Side-chain replacements in a minibinder for a PaaI family thioesterase

Our target was a PaaI family thioesterase from Thermoprotei.

Target sequence: MGMYTEIKPMVEKLVREGKNLEEALHLALIHYNPIYSILKLKIRELGEGKAVAEFPFLKEFVNPNGTLHGGIIAAVIDQVGAVASWTAHRGDDQVTLELKVNYLRPFTEDEAPFKAVGEVIKAGRNTVVTEIRLYGKSEKILAMGLGTWFK

Starting binder: MPPRRYEVVVNLRPEGSDRSRELRFEVLSPDPEAAMERVAERVAEAAARLAPDRPVRVMVLLIPADGGSILAFLTPDERSRGRFRRRLLRFLR

The predicted pose of the binder on its target:
Amino acid sequence: MGMYTEIKPMVEKLVREGKNLEEALHLALIHYNPIYSILKLKIRELGEGKAVAEFPFLKEFVNPNGTLHGGIIAAVIDQVGAVASWTAHRGDDQVTLELKVNYLRPFTEDEAPFKAVGEVIKAGRNTVVTEIRLYGKSEKILAMGLGTWFK
Amino acid sequence: MPPRRYEVVVNLRPEGSDRSRELRFEVLSPDPEAAMERVAERVAEAAARLAPDRPVRVMVLLIPADGGSILAFLTPDERSRGRFRRRLLRFLR
């Protein structure tokens, strides 16, 4: 059962119960995959090879120098890339085969909230290649990712 | 095609804003694309009033009376504000 078939009924239920649509989507995504709660990652746009998400400065995951840990940045990149890739093939299963991250600027509290944009570069028969870019509120690019997902 | 009754729930979030606005419509339409066409101008007008100087992200839940909701996202066309329905109607099914 894929993300879509699992989250749509919950979103509909929550909206009928009076929840705001964005909140309903976020709660449904948390139920489907707790990583959305851990990363406080909110989906703002999703469809046909694209995903846009936002997340705050995650104070519990900073380096001693006060910037966001590179492993956490990679986790965001992986999740946003996975979701963007999923929309290109409409399959229920996929796994990450490769993920490369370039850290360009520090993720500081002053730059939060952050925006992650995943866009499919190539959708092949069994693989999807997706590029991910992360931005601060100044609109500077803070990190880039390139990944391959297997379906 | 016989028309179906749709509830259309629309969330509007200006880029960079921590607030959003929600609209709800009921329409009769033969299909989900036509349902969005019926509300697209009102959605665009609301987006322009909400944030005339910045892009507005649009999230839509279409709920047909006989089941099978559709969650969709619309990308604004910067050159012709309010033209979401013609270029950018996308539905996740």

All structures and binding changes here were computed, and none was measured in the lab.

For the binder carrying L61Y/L71W/F73Q, predicted association with the target was strongly disfavored relative to the starting design. Binder Leu61 had rested against target Val11, Val15 and Leu21, Leu71 against target Leu25, and Phe73 against target Leu25, Arg44, Glu45 and Leu46. The variant had no reliable pose, leaving the three effects unresolved.

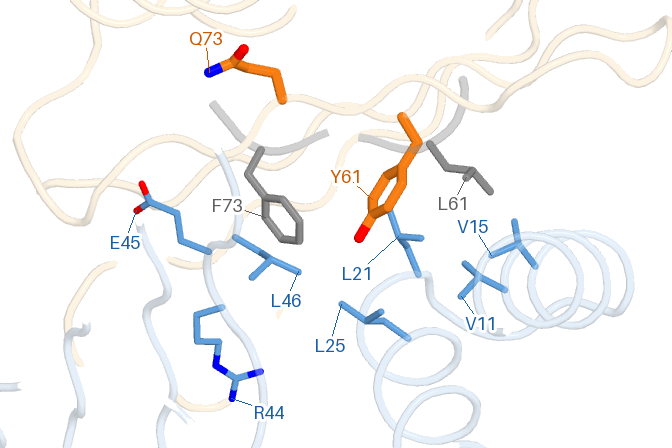
L61Y and F73Q laid onto the earlier pose near target Val15, Leu21 and Leu46, with old side chains gray, new ones orange and target residues blue. In every panel, a dashed line is a polar contact in that particular model; only those that persist from model to model count as bonds in the text.

The way I saw it, L61Y alone was a large predicted loss for binding. Again the model could not place the binder with confidence. I inferred that the patch of target Val11, Val15 and Leu21 suited a compact aliphatic side chain better than a bulky ring.

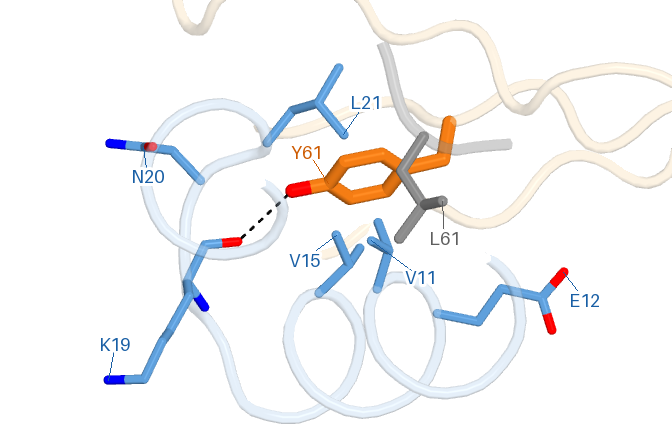
L61Y beside target Val11, Val15 and Leu21.

Relative to the running best, still the starting design, N11H/L61W/L92M seemed in the model to strongly disfavor complex formation. Binder Asn11 had hydrogen-bonded to target Asn20, and Leu92 had touched target Tyr4, Leu46 and Gly47. No trustworthy pose emerged. Another large ring at position 61 was a plausible culprit, though it was not isolated.

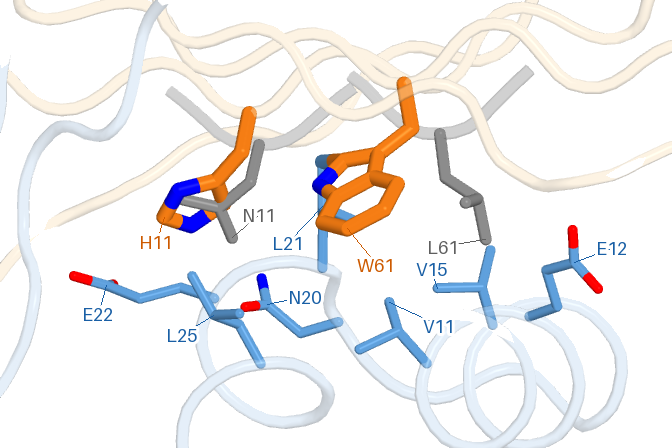
L61W and N11H near target Val15, Asn20 and Leu21.

Variant E41D/S69P/P76M gave a predicted gain in affinity and became the running best. Binder Ser69 had hydrogen-bonded to target Glu12, whereas proline lay against both Glu12 and Lys8. Binder Arg57 picked up target Arg44, while Leu71 loosened from target Leu25 and Leu92 from target Tyr4. Positions 41 and 76 made no lasting target contact before or after. Proline may have stiffened its loop, but the credit belonged to the three replacements together.

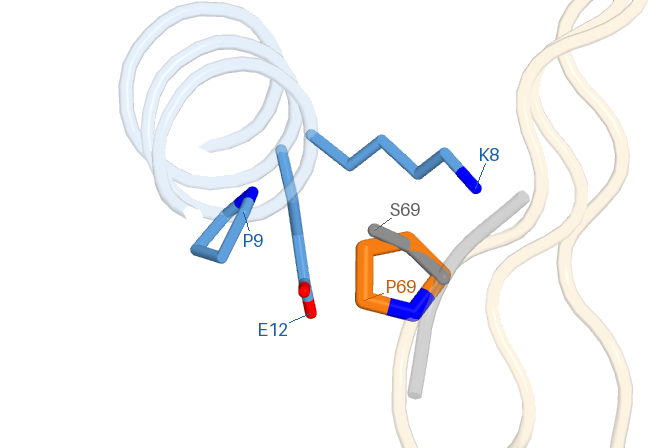
S69P beside target Lys8, Pro9 and Glu12.

Our calculations indicated that S20T/E22Q/L71H strongly disfavored complex formation. Binder Ser20 and Leu71 had only grazed the target, but binder Glu22 had hydrogen-bonded to target Asn20 and the backbone of Leu21. A neutral amide might accept those bonds less well, although without a dependable pose this remained a guess.

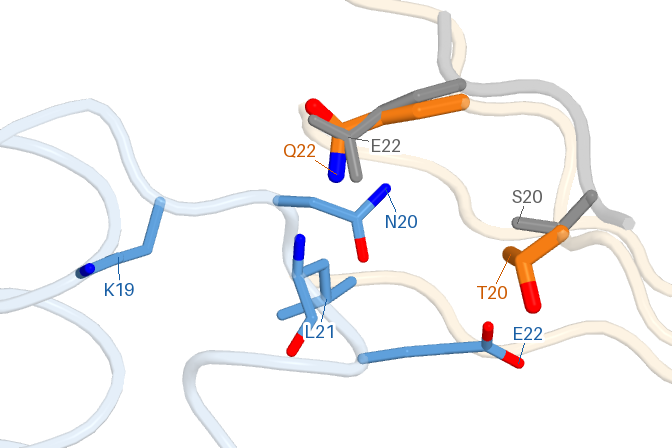
E22Q and S20T laid onto the earlier pose near target Asn20, Leu21 and Glu22.

For the binder carrying V60I, predicted association was on par with the running best, and the replacement was not kept. Either side chain just brushed target Leu21. The pose shifted, with binder Val9 gaining target Val15 and Arg13 leaving target Arg44. An extra methylene was apparently tolerable here.

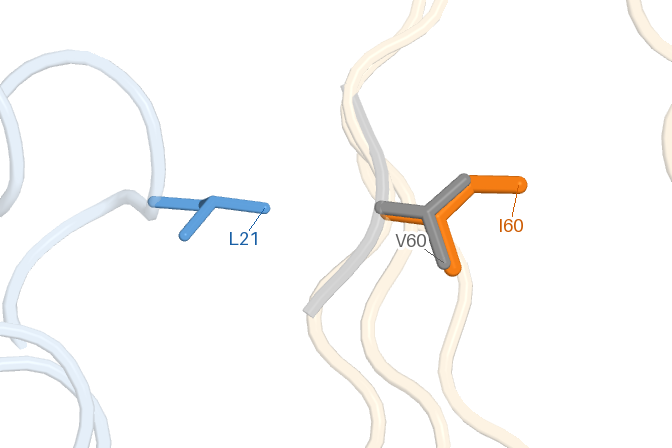
V60I near target Leu21, with the old binder laid onto the new pose.

As I read the prediction, N11L/R57K/F73Y was a large loss for binding. Binder Leu11 kept target Glu22 but lost Leu21. Lys57 preserved the salt bridge to target Glu45 without arginine's packing against Arg44 and Val52. Tyr73 traded target Arg44 and Glu45 for Gly47 and Thr87. The binder shifted, and its Glu15 lost a salt bridge to target Lys115, so even conservative chemistry may have upset the fit.

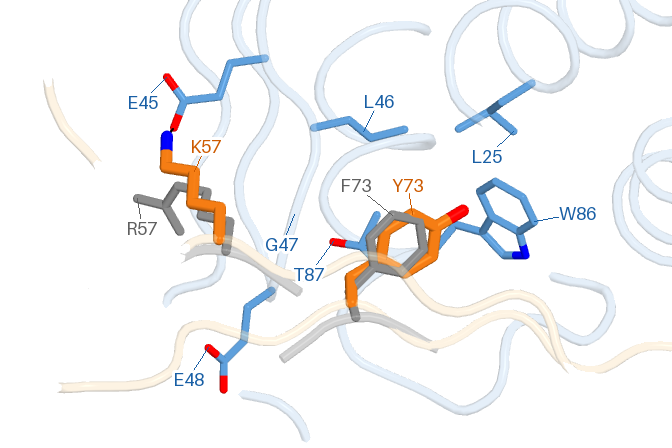
F73Y and R57K near target Leu25, Glu45 and Leu46, with the old binder laid onto the new pose.

Relative to the running best, N11D/M59Q/L71K seemed to disfavor the modelled complex heavily. Binder Met59 had spanned target Leu21, Glu22 and Leu25, while glutamine reached only Leu21. In a different pose, Asp11 hydrogen-bonded to the backbone of target Leu21, and Lys71 to that of target Trp86, His89 and Gly91. These new bonds presumably could not repay the lost hydrophobic cover.

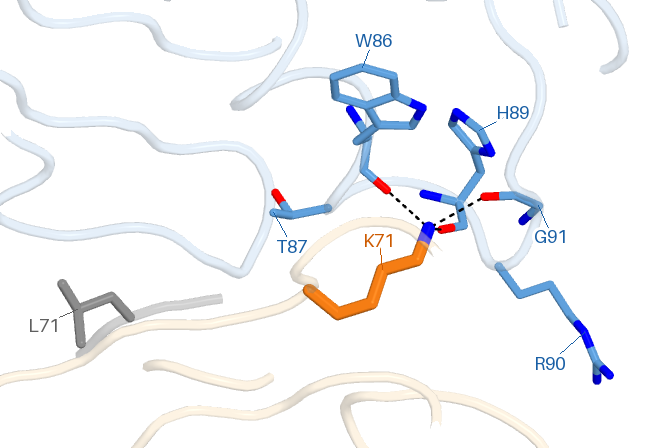
L71K near target Trp86, His89 and Gly91, with the old binder laid onto the new pose.

Variant V60D brought a large predicted loss in affinity, and no credible pose. Valine's faint touch on target Leu21 hardly explained that. Since side chains alternate along a strand, position 60 probably faced the binder's core, where isoleucine could fit but a charge would be costly.

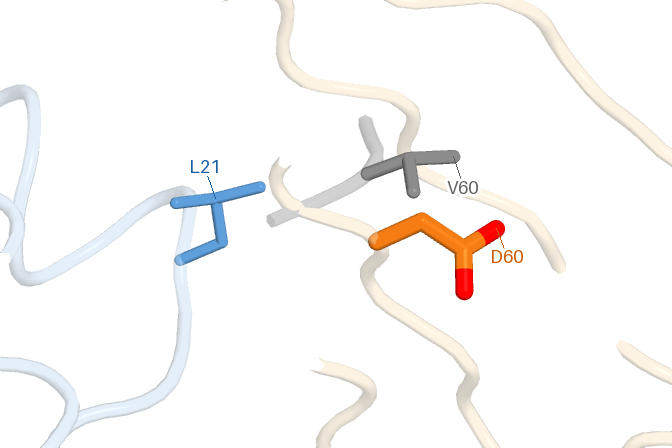
V60D near target Leu21.

Our calculations indicated that L71Y substantially disfavored complex formation. Binder Leu71 had skimmed target Lys8, Leu21 and Leu25, and tyrosine settled against Lys8. Binder Arg24 gained hydrogen bonds to the target backbone, but Leu61 lost target Val11, and Arg57 and Phe73 both lost target Arg44. The ring may have pushed its neighbors out of place.

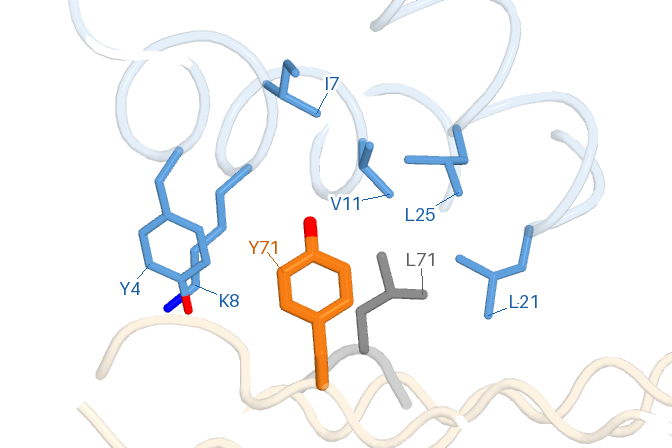
L71Y among target Lys8, Val11, Leu21 and Leu25.

For the binder carrying N11L/R13Q/R57N, predicted association fell far below the running best, with no reliable pose. Binder Arg13 had formed a salt bridge with target Glu22, and Arg57 with target Glu45. Neutral amides could supply neither, a likely cost on top of changing Asn11, which had lain against target Leu21 and Glu22.

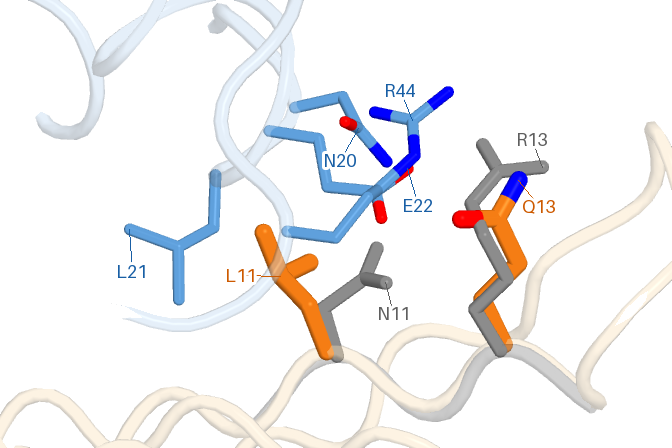
R13Q and N11L laid onto the earlier pose near target Leu21, Glu22 and Arg44.

To my eye, N11L/R24K/F91I was a large computed loss for binding, and its pose was uncertain. Binder Arg24 had only glanced off target Val15 and Lys19, and Phe91 off target Glu48. Suspicion fell on replacing the more engaged Asn11, though N11L was never tested alone.

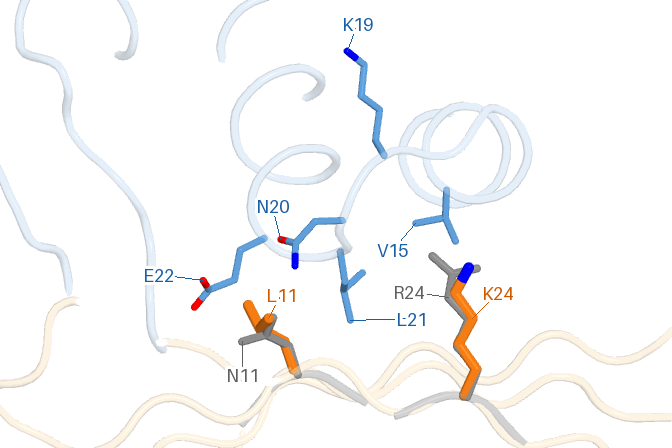
N11L and R24K laid onto the earlier pose near target Val15, Lys19 and Leu21.

Relative to the running best, L88A seemed to favor the predicted complex, and it was carried forward. Neither leucine nor alanine held a steady target contact from this binder loop. Elsewhere, binder Arg57 gained a salt bridge to target Glu54, and Pro69 reached target Pro9. The effect was presumably indirect, and the contacts did not reveal its cause.

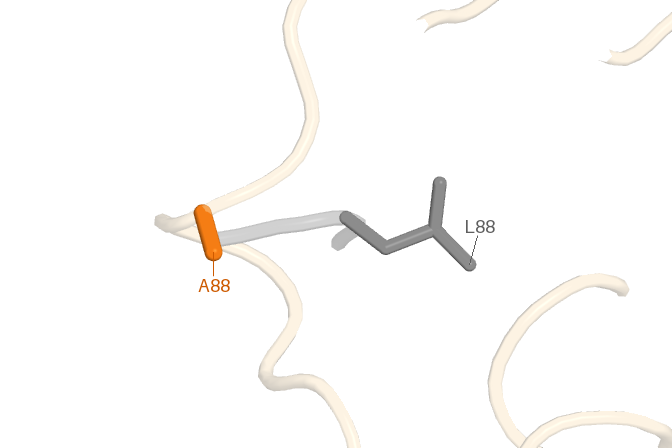
L88A, with the old binder laid onto the new pose and no target residue close enough to draw.

Variant V60A/F73M/R90K showed a large drop in predicted affinity. Binder Met73 kept target Glu45 and Leu46 but gave up Leu25 and Arg44. Binder Lys90 formed a salt bridge with target Glu48, yet lost arginine's hydrogen bond to that residue's backbone and its packing against Gly47 and Lys50. Ala60 still only brushed target Leu21. Reduced packing was a plausible common cause.

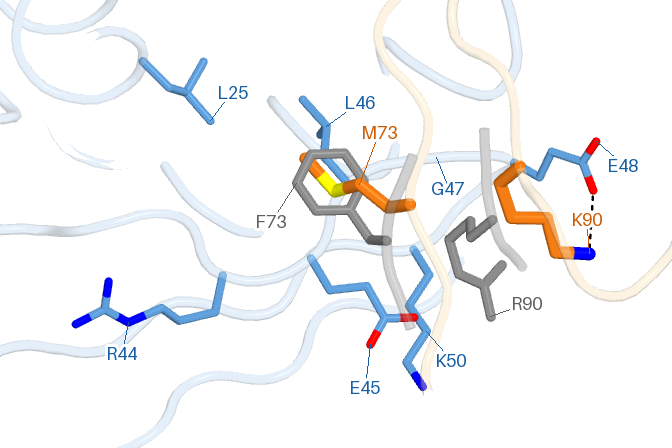
R90K and F73M near target Leu25, Leu46 and Glu48.

Our calculations indicated that E7K/I63L/F73Y sharply disfavored complex formation. Binder Glu7 had formed a salt bridge with target Arg16, so lysine put two positive charges together. Position 63 moved from target Glu12 to Arg16, and Tyr73 retained only Leu46 of phenylalanine's partners. Both repulsion and poorer packing could have contributed.

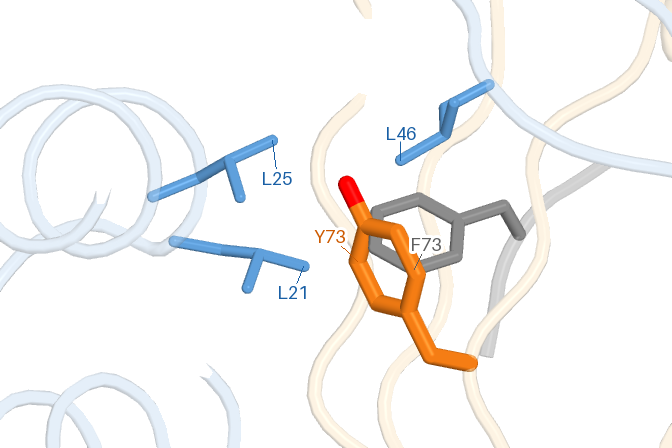
F73Y near target Leu21, Leu25 and Leu46, with the old binder laid onto the new pose.

For the binder carrying L92N, predicted association was strongly disfavored relative to the running best. Binder Leu92 had nestled against target Leu46 and Thr87, whereas asparagine merely skirted target Tyr4, Thr5 and Lys8. Binder Arg90 also lost its packing against target Glu48. I took this to mean that the site needed a hydrophobic anchor.

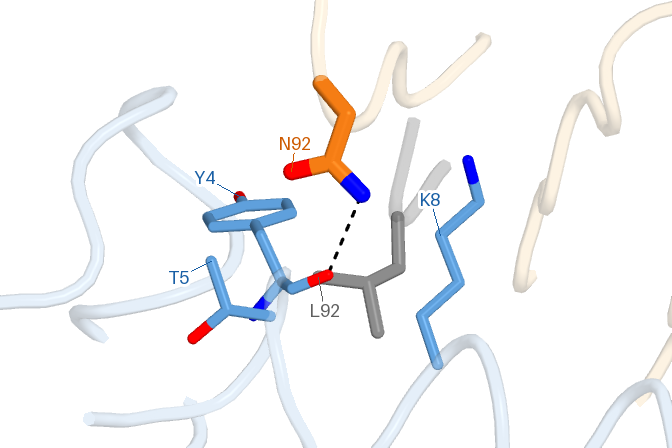
L92N near target Tyr4, Thr5 and Lys8.

The best design overall carried E41D/S69P/P76M/L88A. It was predicted to bind far better than the start, with a confidently modelled interface.

Final binder: MPPRRYEVVVNLRPEGSDRSRELRFEVLSPDPEAAMERVADRVAEAAARLAPDRPVRVMVLLIPADGGPILAFLTMDERSRGRFRRRALRFLR

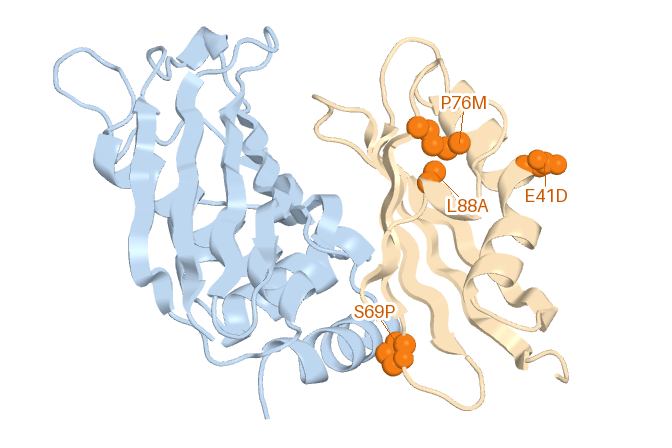
The final complex, with the target pale blue, the binder pale orange and side chains differing from the start as orange spheres.

What did this target want? The predictions favored a hydrophobic center: binder Leu61 on target Val11, Val15 and Leu21, Met59 on target Leu21 and Leu25, Phe73 on target Leu25 and Leu46, and Leu92 on target Leu46 and Thr87. They also favored leucine at binder position 71, valine or isoleucine at 60, alanine at 88 and, alongside its two companion replacements, proline at 69.

Around that center, the favored designs paired binder Glu7 with target Arg16, Arg13 with target Glu22, Glu15 with target Lys115, and Arg57 with target Glu45 and Glu54. Binder Asn11 and Glu22 hydrogen-bonded to target Asn20, and binder Arg90 to the backbone of target Glu48.

The clearest things to avoid, by these predictions, were tyrosine at 61 or 71, aspartate at 60 and asparagine at 92. Replacing Phe73 or the polar partners also fared poorly, but that evidence came only from combined replacements.